# Reshaping a minibinder against cofilin

On cofilin from Lingula unguis, a helical stretch presents hydrophobic side chains flanked by lysines, with loops and the N-terminus nearby. This is the surface covered by a 65-residue minibinder. All structures and changes in binding described here come from computation, and none from measurement.

Target sequence: MSSGVKVLEECLTAYNDIKKNKKYVYVIFKIVDHNGKALSAISVDRTSCSTGQKDQDEQGKAYQEFLDYLRDTEEKRECCYALFDYGYTQENSTWKNSVIFFSWNPENAIIKQKMLYTASVKDFVAKLEGIGKTIQANSMDDVAESTVKAKCLKSSRAT

Starting binder: QSEEEALEILRQFYRILKASKGLSPKEKKELGEIIFNFIRKNKNPKFTEKFYILAAEVIIALMSH

Predicted starting complex, target first:
Amino acid sequence: MSSGVKVLEECLTAYNDIKKNKKYVYVIFKIVDHNGKALSAISVDRTSCSTGQKDQDEQGKAYQEFLDYLRDTEEKRECCYALFDYGYTQENSTWKNSVIFFSWNPENAIIKQKMLYTASVKDFVAKLEGIGKTIQANSMDDVAESTVKAKCLKSSRAT
Amino acid sequence: QSEEEALEILRQFYRILKASKGLSPKEKKELGEIIFNFIRKNKNPKFTEKFYILAAEVIIALMSH
Repeated sequence: MSSGVKVLEECLTAYNDIKKNKKYVYVIFKIVDHNGKALSAISVDRTSCSTGQKDQDEQGKAYQEFLDYLRDTEEKRECCYALFDYGYTQENSTWKNSVIFFSWNPENAIIKQKMLYTASVKDFVAKLEGIGKTIQANSMDDVAESTVKAKCLKSSRAT
Repeated sequence: QSEEEALEILRQFYRILKASKGLSPKEKKELGEIIFNFIRKNKNPKFTEKFYILAAEVIIALMSH
């Protein structure tokens, strides 16, 4: 599936950095102008400050930082994509990390933004080999940590 | 695989268009380019009539603004 929006190589590098090397807790992507063509490529917009270790408190702080960024984009009426390396304690008391893909499409976003990000999401996700969970989100309620954690726990139990 | 993914996108296009209160002529042109480009790049001889019916509904929703 293709929208004509190119996925820049830096996006795949960032995905490997978060998934394999634990270099980032989260990465933000945006569709940007590229090679003189308006809104023609997905690019890395922001990476989190890396921590080498995570516990629930550090993740809570990082997740709050991520939510603050999403709230800022909502205030600007913009969309984005994101990856967050979300850790949680499973029912057997073991810690698990799952890299979650977010398609952030706020209800109040500029309509061209909403349409273009909608058109491009499946091609982007297809290039993120091994991505486990994707979340389409339109409001801050959809990305609340309790909501996301519940989805992770439900998925773990089902598998 | 790809037909259901394409249908999901078309349903989202429809939802976005129906929620909009109005579009300027410039917005209609820009959204039309996005929608037609998506349909052109994703149509497939193996897709069923579901794809083409929904694509038409999206185009009609755009043109109705």

Binder helix 1 lies along cofilin's I111, K114, M115, T118, A119 and K122. Helix 2 covers K112, M115 and L116 and reaches the target's N-terminus. Each design mutates the parent, the best sequence so far, and replaces it only by ranking better.

## Q12F

What does Q12F do in helix 1? It brings a large predicted loss. The glutamine rests against cofilin's T118, whereas the phenylalanine design cannot be placed reliably on the target. An aromatic ring may be too bulky or nonpolar here, but there are no trustworthy new contacts to check.

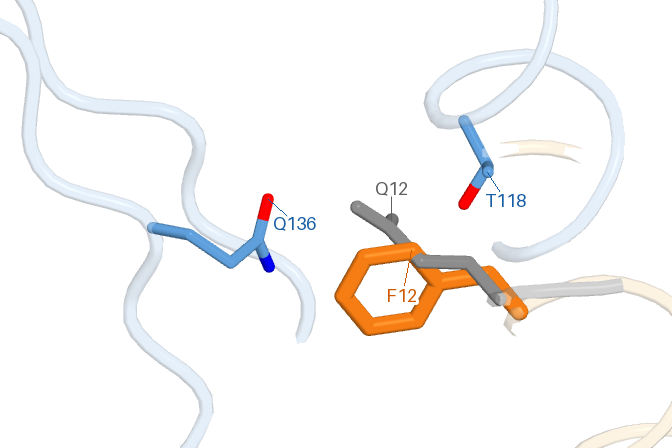
Q12F near cofilin's T118 and Q136, with the old side chain gray, the new one orange and target residues blue. Each close-up shows one of several predicted models, with close polar atoms joined by dashes; the description keeps to bonds found in a majority of the models.

## E27W

How does E27W fare in helix 2? It ranks worse. Both side chains only graze cofilin's I111, so the large ring adds little. Contacts rearrange elsewhere, with binder E30 leaving target K112 and binder F38 leaving target M1, which may contribute.

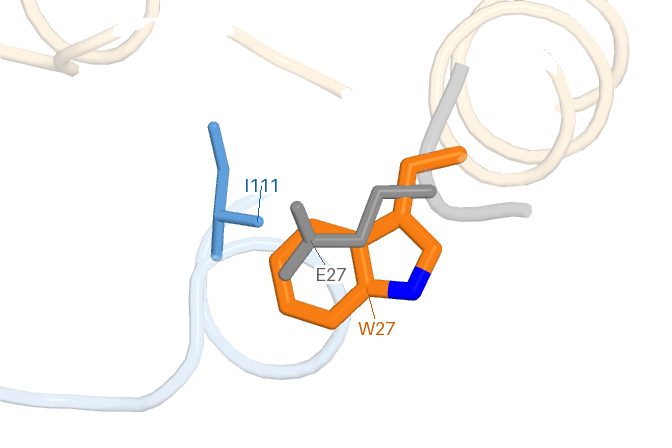
E27W beside the target's I111.

## L31E

What happens when L31E puts a charge in helix 2? The mutation is predicted to be neutral. Like leucine, glutamate lies against cofilin's I111, K112 and M115. The nearby lysine may offset the cost of an acid beside hydrophobic groups, though no salt bridge appears.

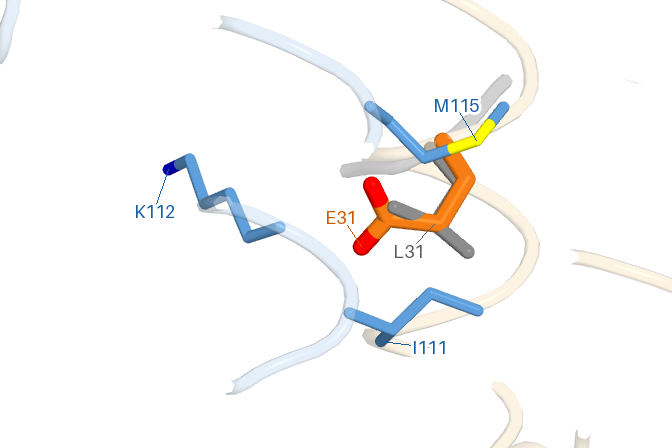
L31E with cofilin's I111, K112 and M115.

## N37S

Does N37S change the ranking? It stays about the same. From helix 2, asparagine hydrogen-bonds to the backbone of cofilin's S3, which the shorter serine hardly reaches. Binder N42 also loses its bond to target S2, suggesting that neither bond is essential.

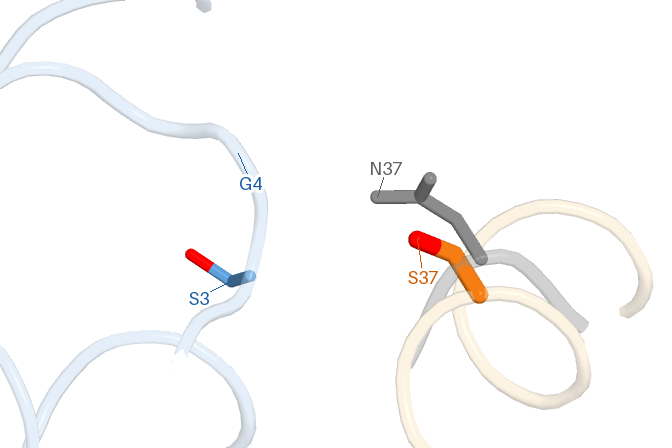
N37S next to the target's S3 and G4.

## I34P

What follows from I34P in helix 2? The predicted effect is strongly negative. Isoleucine covers cofilin's M115 and L116, while proline merely brushes A119, and the binder shifts position. Proline lacks the backbone NH needed for helical hydrogen bonding, so it probably distorts the helix as well as removing hydrophobic contact.

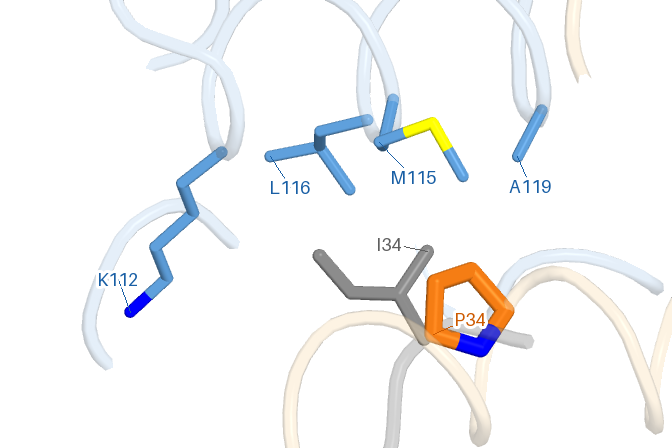
I34P among cofilin's K112, M115, L116 and A119.

## I35M

How does I35M compare with the parent? It ranks about level. Either side chain reaches from helix 2 to cofilin's M115, so one hydrophobic group apparently stands in for the other.

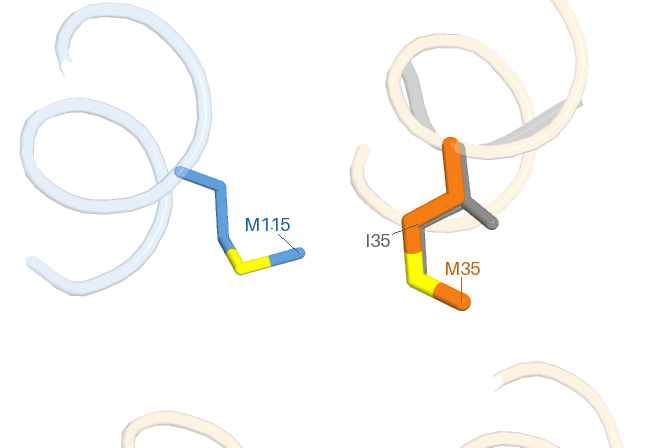
I35M beside the target's M115.

## I9L

Does swapping isomers with I9L matter? Yes, it is predicted to be deleterious. This helix 1 residue keeps its contact with cofilin's T118 but trades K122 for A119. Leucine branches farther from the backbone, and that shape may fit less comfortably.

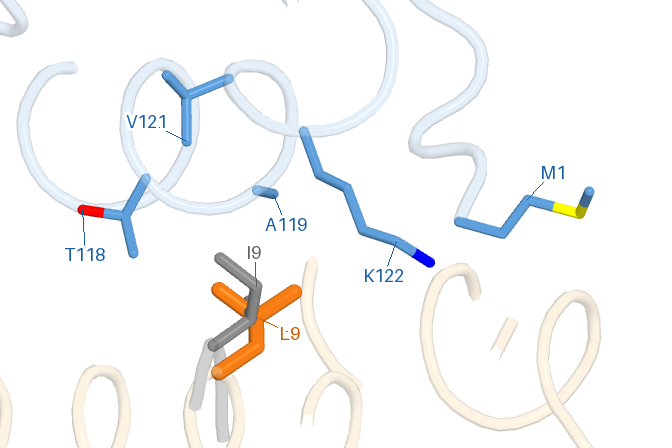
I9L with cofilin's M1, T118, A119, V121 and K122.

## S20E

What does S20E do in the loop between these helices? It gives a predicted gain. Serine scarcely reaches cofilin's I111, while the longer glutamate settles against it, bringing negative charge to a lysine-rich region. Elsewhere, binder R15 forms a salt bridge with target E107, while binder F38 and N42 release the target's N-terminus. The new contacts plausibly outweigh those lost, and S20E is carried forward.

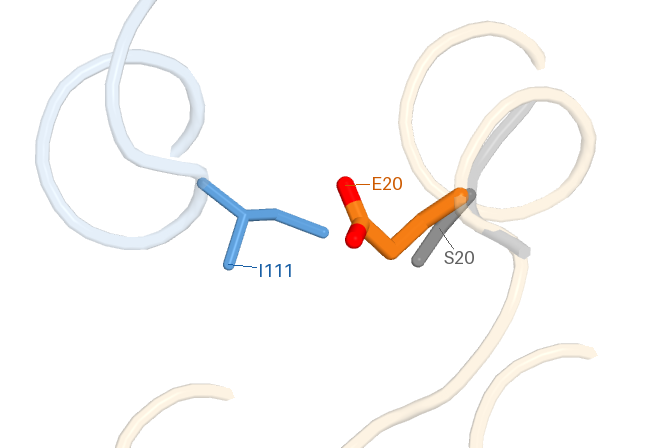
S20E next to the target's I111.

## K41R

What comes of K41R in helix 2? Predicted binding is essentially unchanged. Lysine meets cofilin's S2 and S3; arginine keeps the charge and extends to G4, and binder N42 regains its bond to target S2. These additions seem to count for little, and the parent keeps lysine.

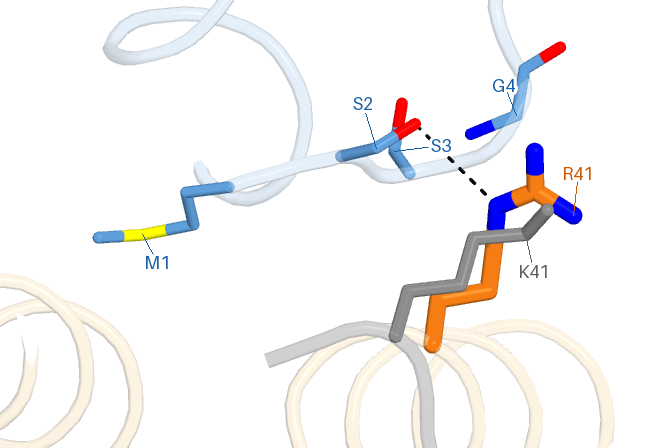
K41R along cofilin's M1, S2, S3 and G4.

## L31W

Where does L31W rank? It falls below the parent. Tryptophan retains leucine's contacts with cofilin's I111, K112 and M115, but binder L23, E30 and I34 lose their respective contacts with those same residues. The bulky ring seems to displace its neighbours.

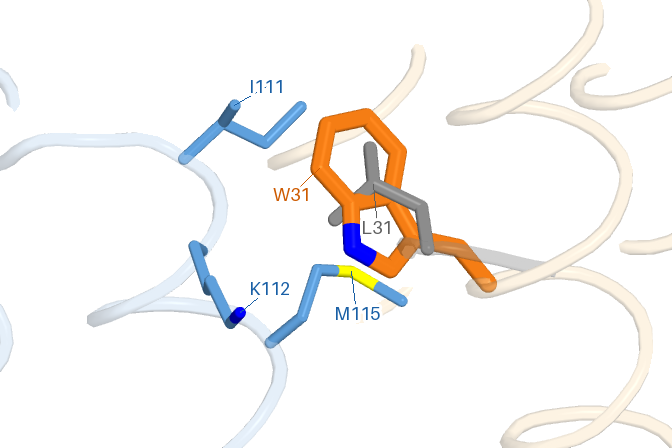
L31W with the target's I111, K112 and M115.

## F38H

What is the effect of exchanging rings with F38H? The result is a predicted loss. In the parent, this helix 2 phenylalanine lightly touches cofilin's A119, while histidine finds no stable partner. A more hydrophobic ring may be preferable, though so faint a contact explains little.

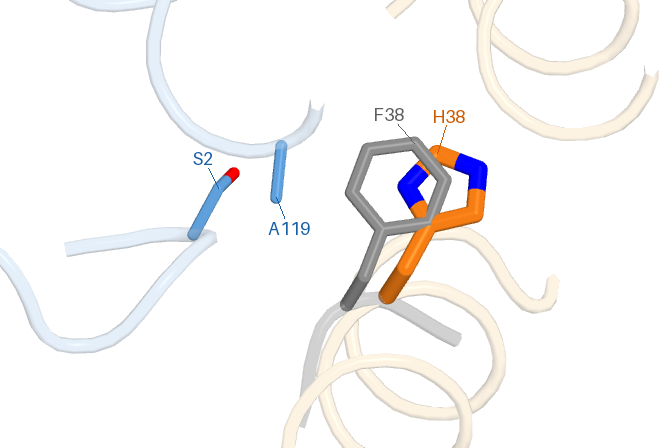
F38H near cofilin's S2 and A119.

## I9A

How does the binder respond to I9A? The predicted effect is neutral. Isoleucine leans on cofilin's T118, which alanine only skims. Binder Q12 gains target Q136 as binder E30 loses target K112. Taken with I9L, this suggests that an awkward shape here costs more than missing bulk.

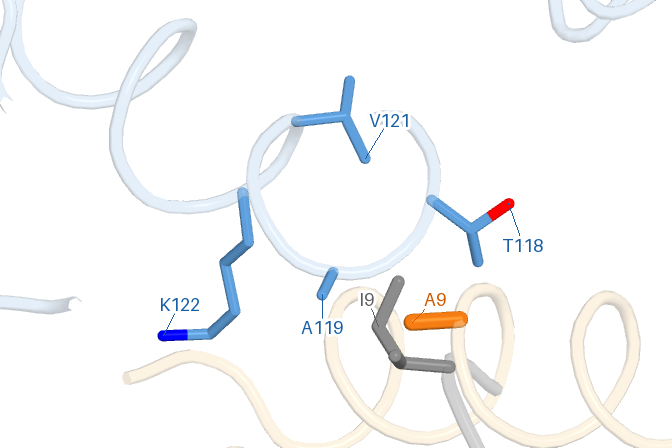
I9A with the target's T118, A119, V121 and K122.

## L31A

And what about L31A? It is predicted to be beneficial. Alanine gives up most of leucine's contact with cofilin's I111, K112 and M115. Among the changes elsewhere, binder E20 gains a salt bridge to target K114, and binder E27 and A6 meet target I111 and M1, respectively.

With glutamate neutral and tryptophan worse, a reasonable inference is that a small residue here lets its neighbours settle. L31A joins S20E in the parent.

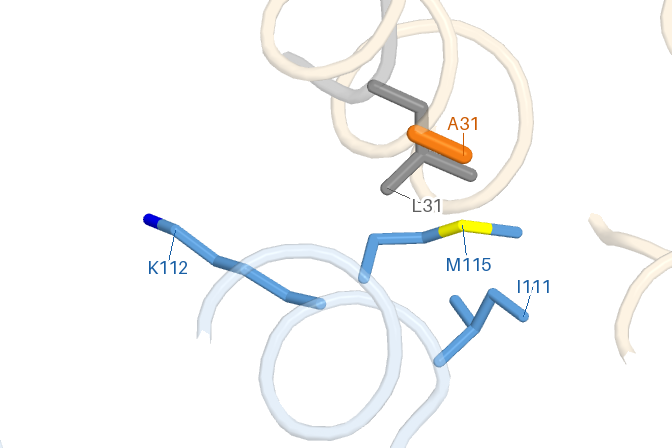
L31A facing cofilin's I111, K112 and M115.

## N42D

What happens when N42D turns a helix 2 amide into an acid? The design ranks worse. Both residues touch cofilin's M1, but aspartate lacks this parent's hydrogen bond to the target's S2 backbone. Earlier designs shed that bond without penalty, so the added charge, or contacts lost by binder A6, F38 and K41, may matter more.

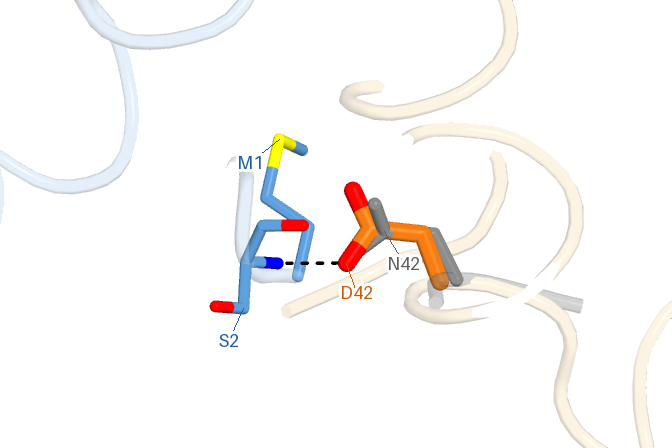
N42D beside the target's M1 and S2.

## E30Q

Does removing a charge with E30Q make a difference? No appreciable change is predicted. Glutamine lies against cofilin's K112 just as glutamate does, so this helix 2 contact apparently does not depend on charge.

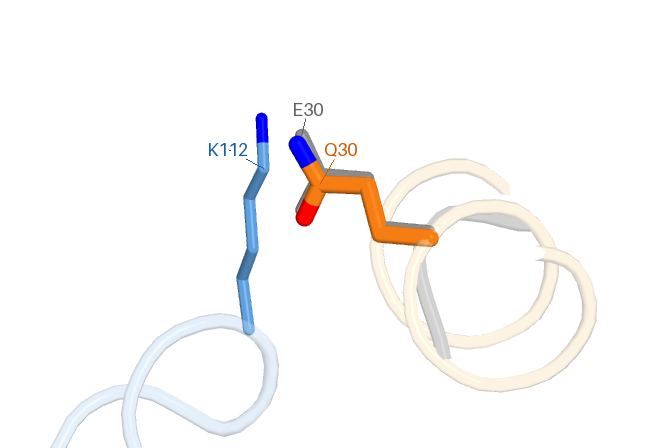
E30Q next to cofilin's K112.

## A6I

How does A6I play out in helix 1? It ranks alongside the parent. The side chain switches from cofilin's M1 to K122, and binder Q1 gains a hydrogen bond to target D123. Binder I34, F38 and K41 give up contacts, so the changes may cancel.

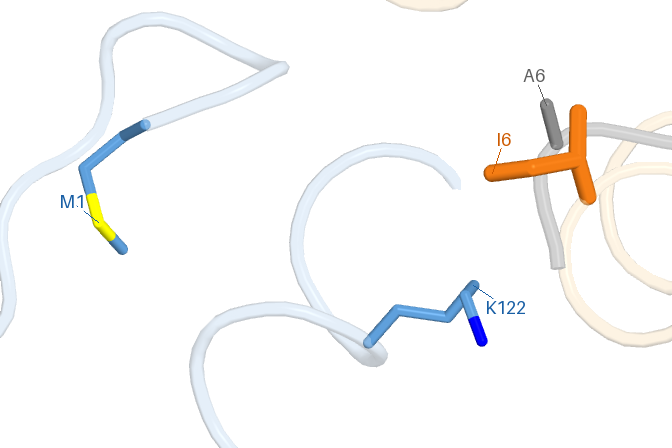
A6I with the target's M1 and K122.

## I16Y

What does I16Y do to the design? Its predicted effect is negative. Tyrosine keeps isoleucine's contacts with cofilin's K114 and M115, adds I111, and hydrogen-bonds to N105 and T118. However, its helix 1 neighbours I9 and F13 come away from target T118. The ring may disturb more than its new bonds repay.

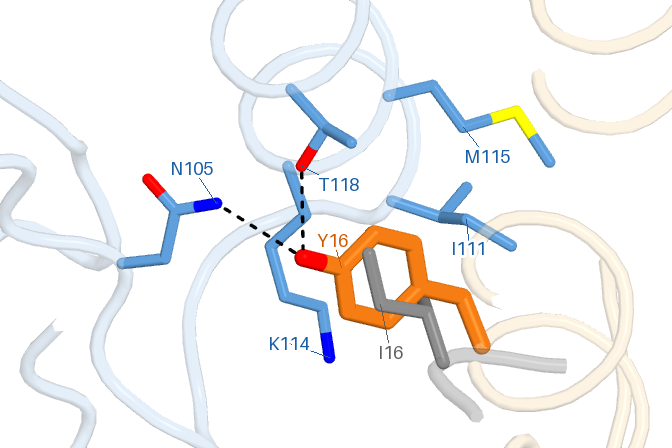
I16Y among cofilin's N105, I111, K114, M115 and T118.

## What this surface wants from a binder

The best design is S20E/L31A, which ranks far better than the start and has a confidently predicted interface.

Final binder: QSEEEALEILRQFYRILKAEKGLSPKEKKEAGEIIFNFIRKNKNPKFTEKFYILAAEVIIALMSH

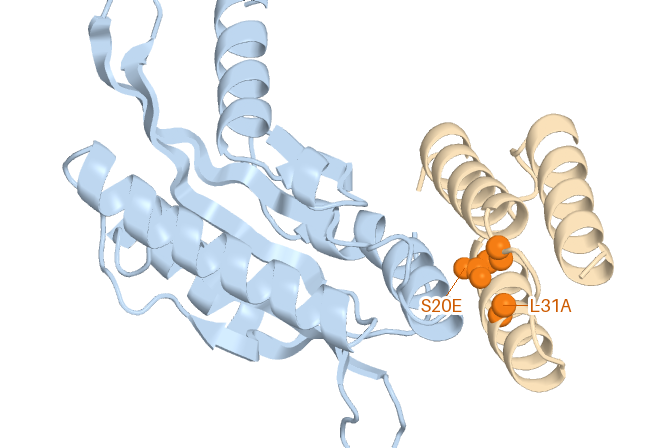
The final complex, with cofilin pale blue, the binder pale orange and the S20E/L31A side chains as orange spheres.

The predictions favor a hydrophobic centre, with binder F13, I16, L17, I34 and I35 gathered around cofilin's M115. At the rim they favor complementary charge: binder E20 pairs with target K114, and binder R15 with target E107. Position 31 does best with small alanine, while phenylalanine at 38 and asparagine at 42 are preferred near the target's N-terminus. Binder positions 6, 30, 35, 37 and 41 tolerate the alternatives tried.

The same predictions argue against the large aromatics tried at 12, 16, 27 and 31, proline at 34, leucine at 9, histidine at 38 and aspartate at 42. Extra contacts alone are a poor guide here: the favored side chains appear to be those that leave their neighbours room to fit.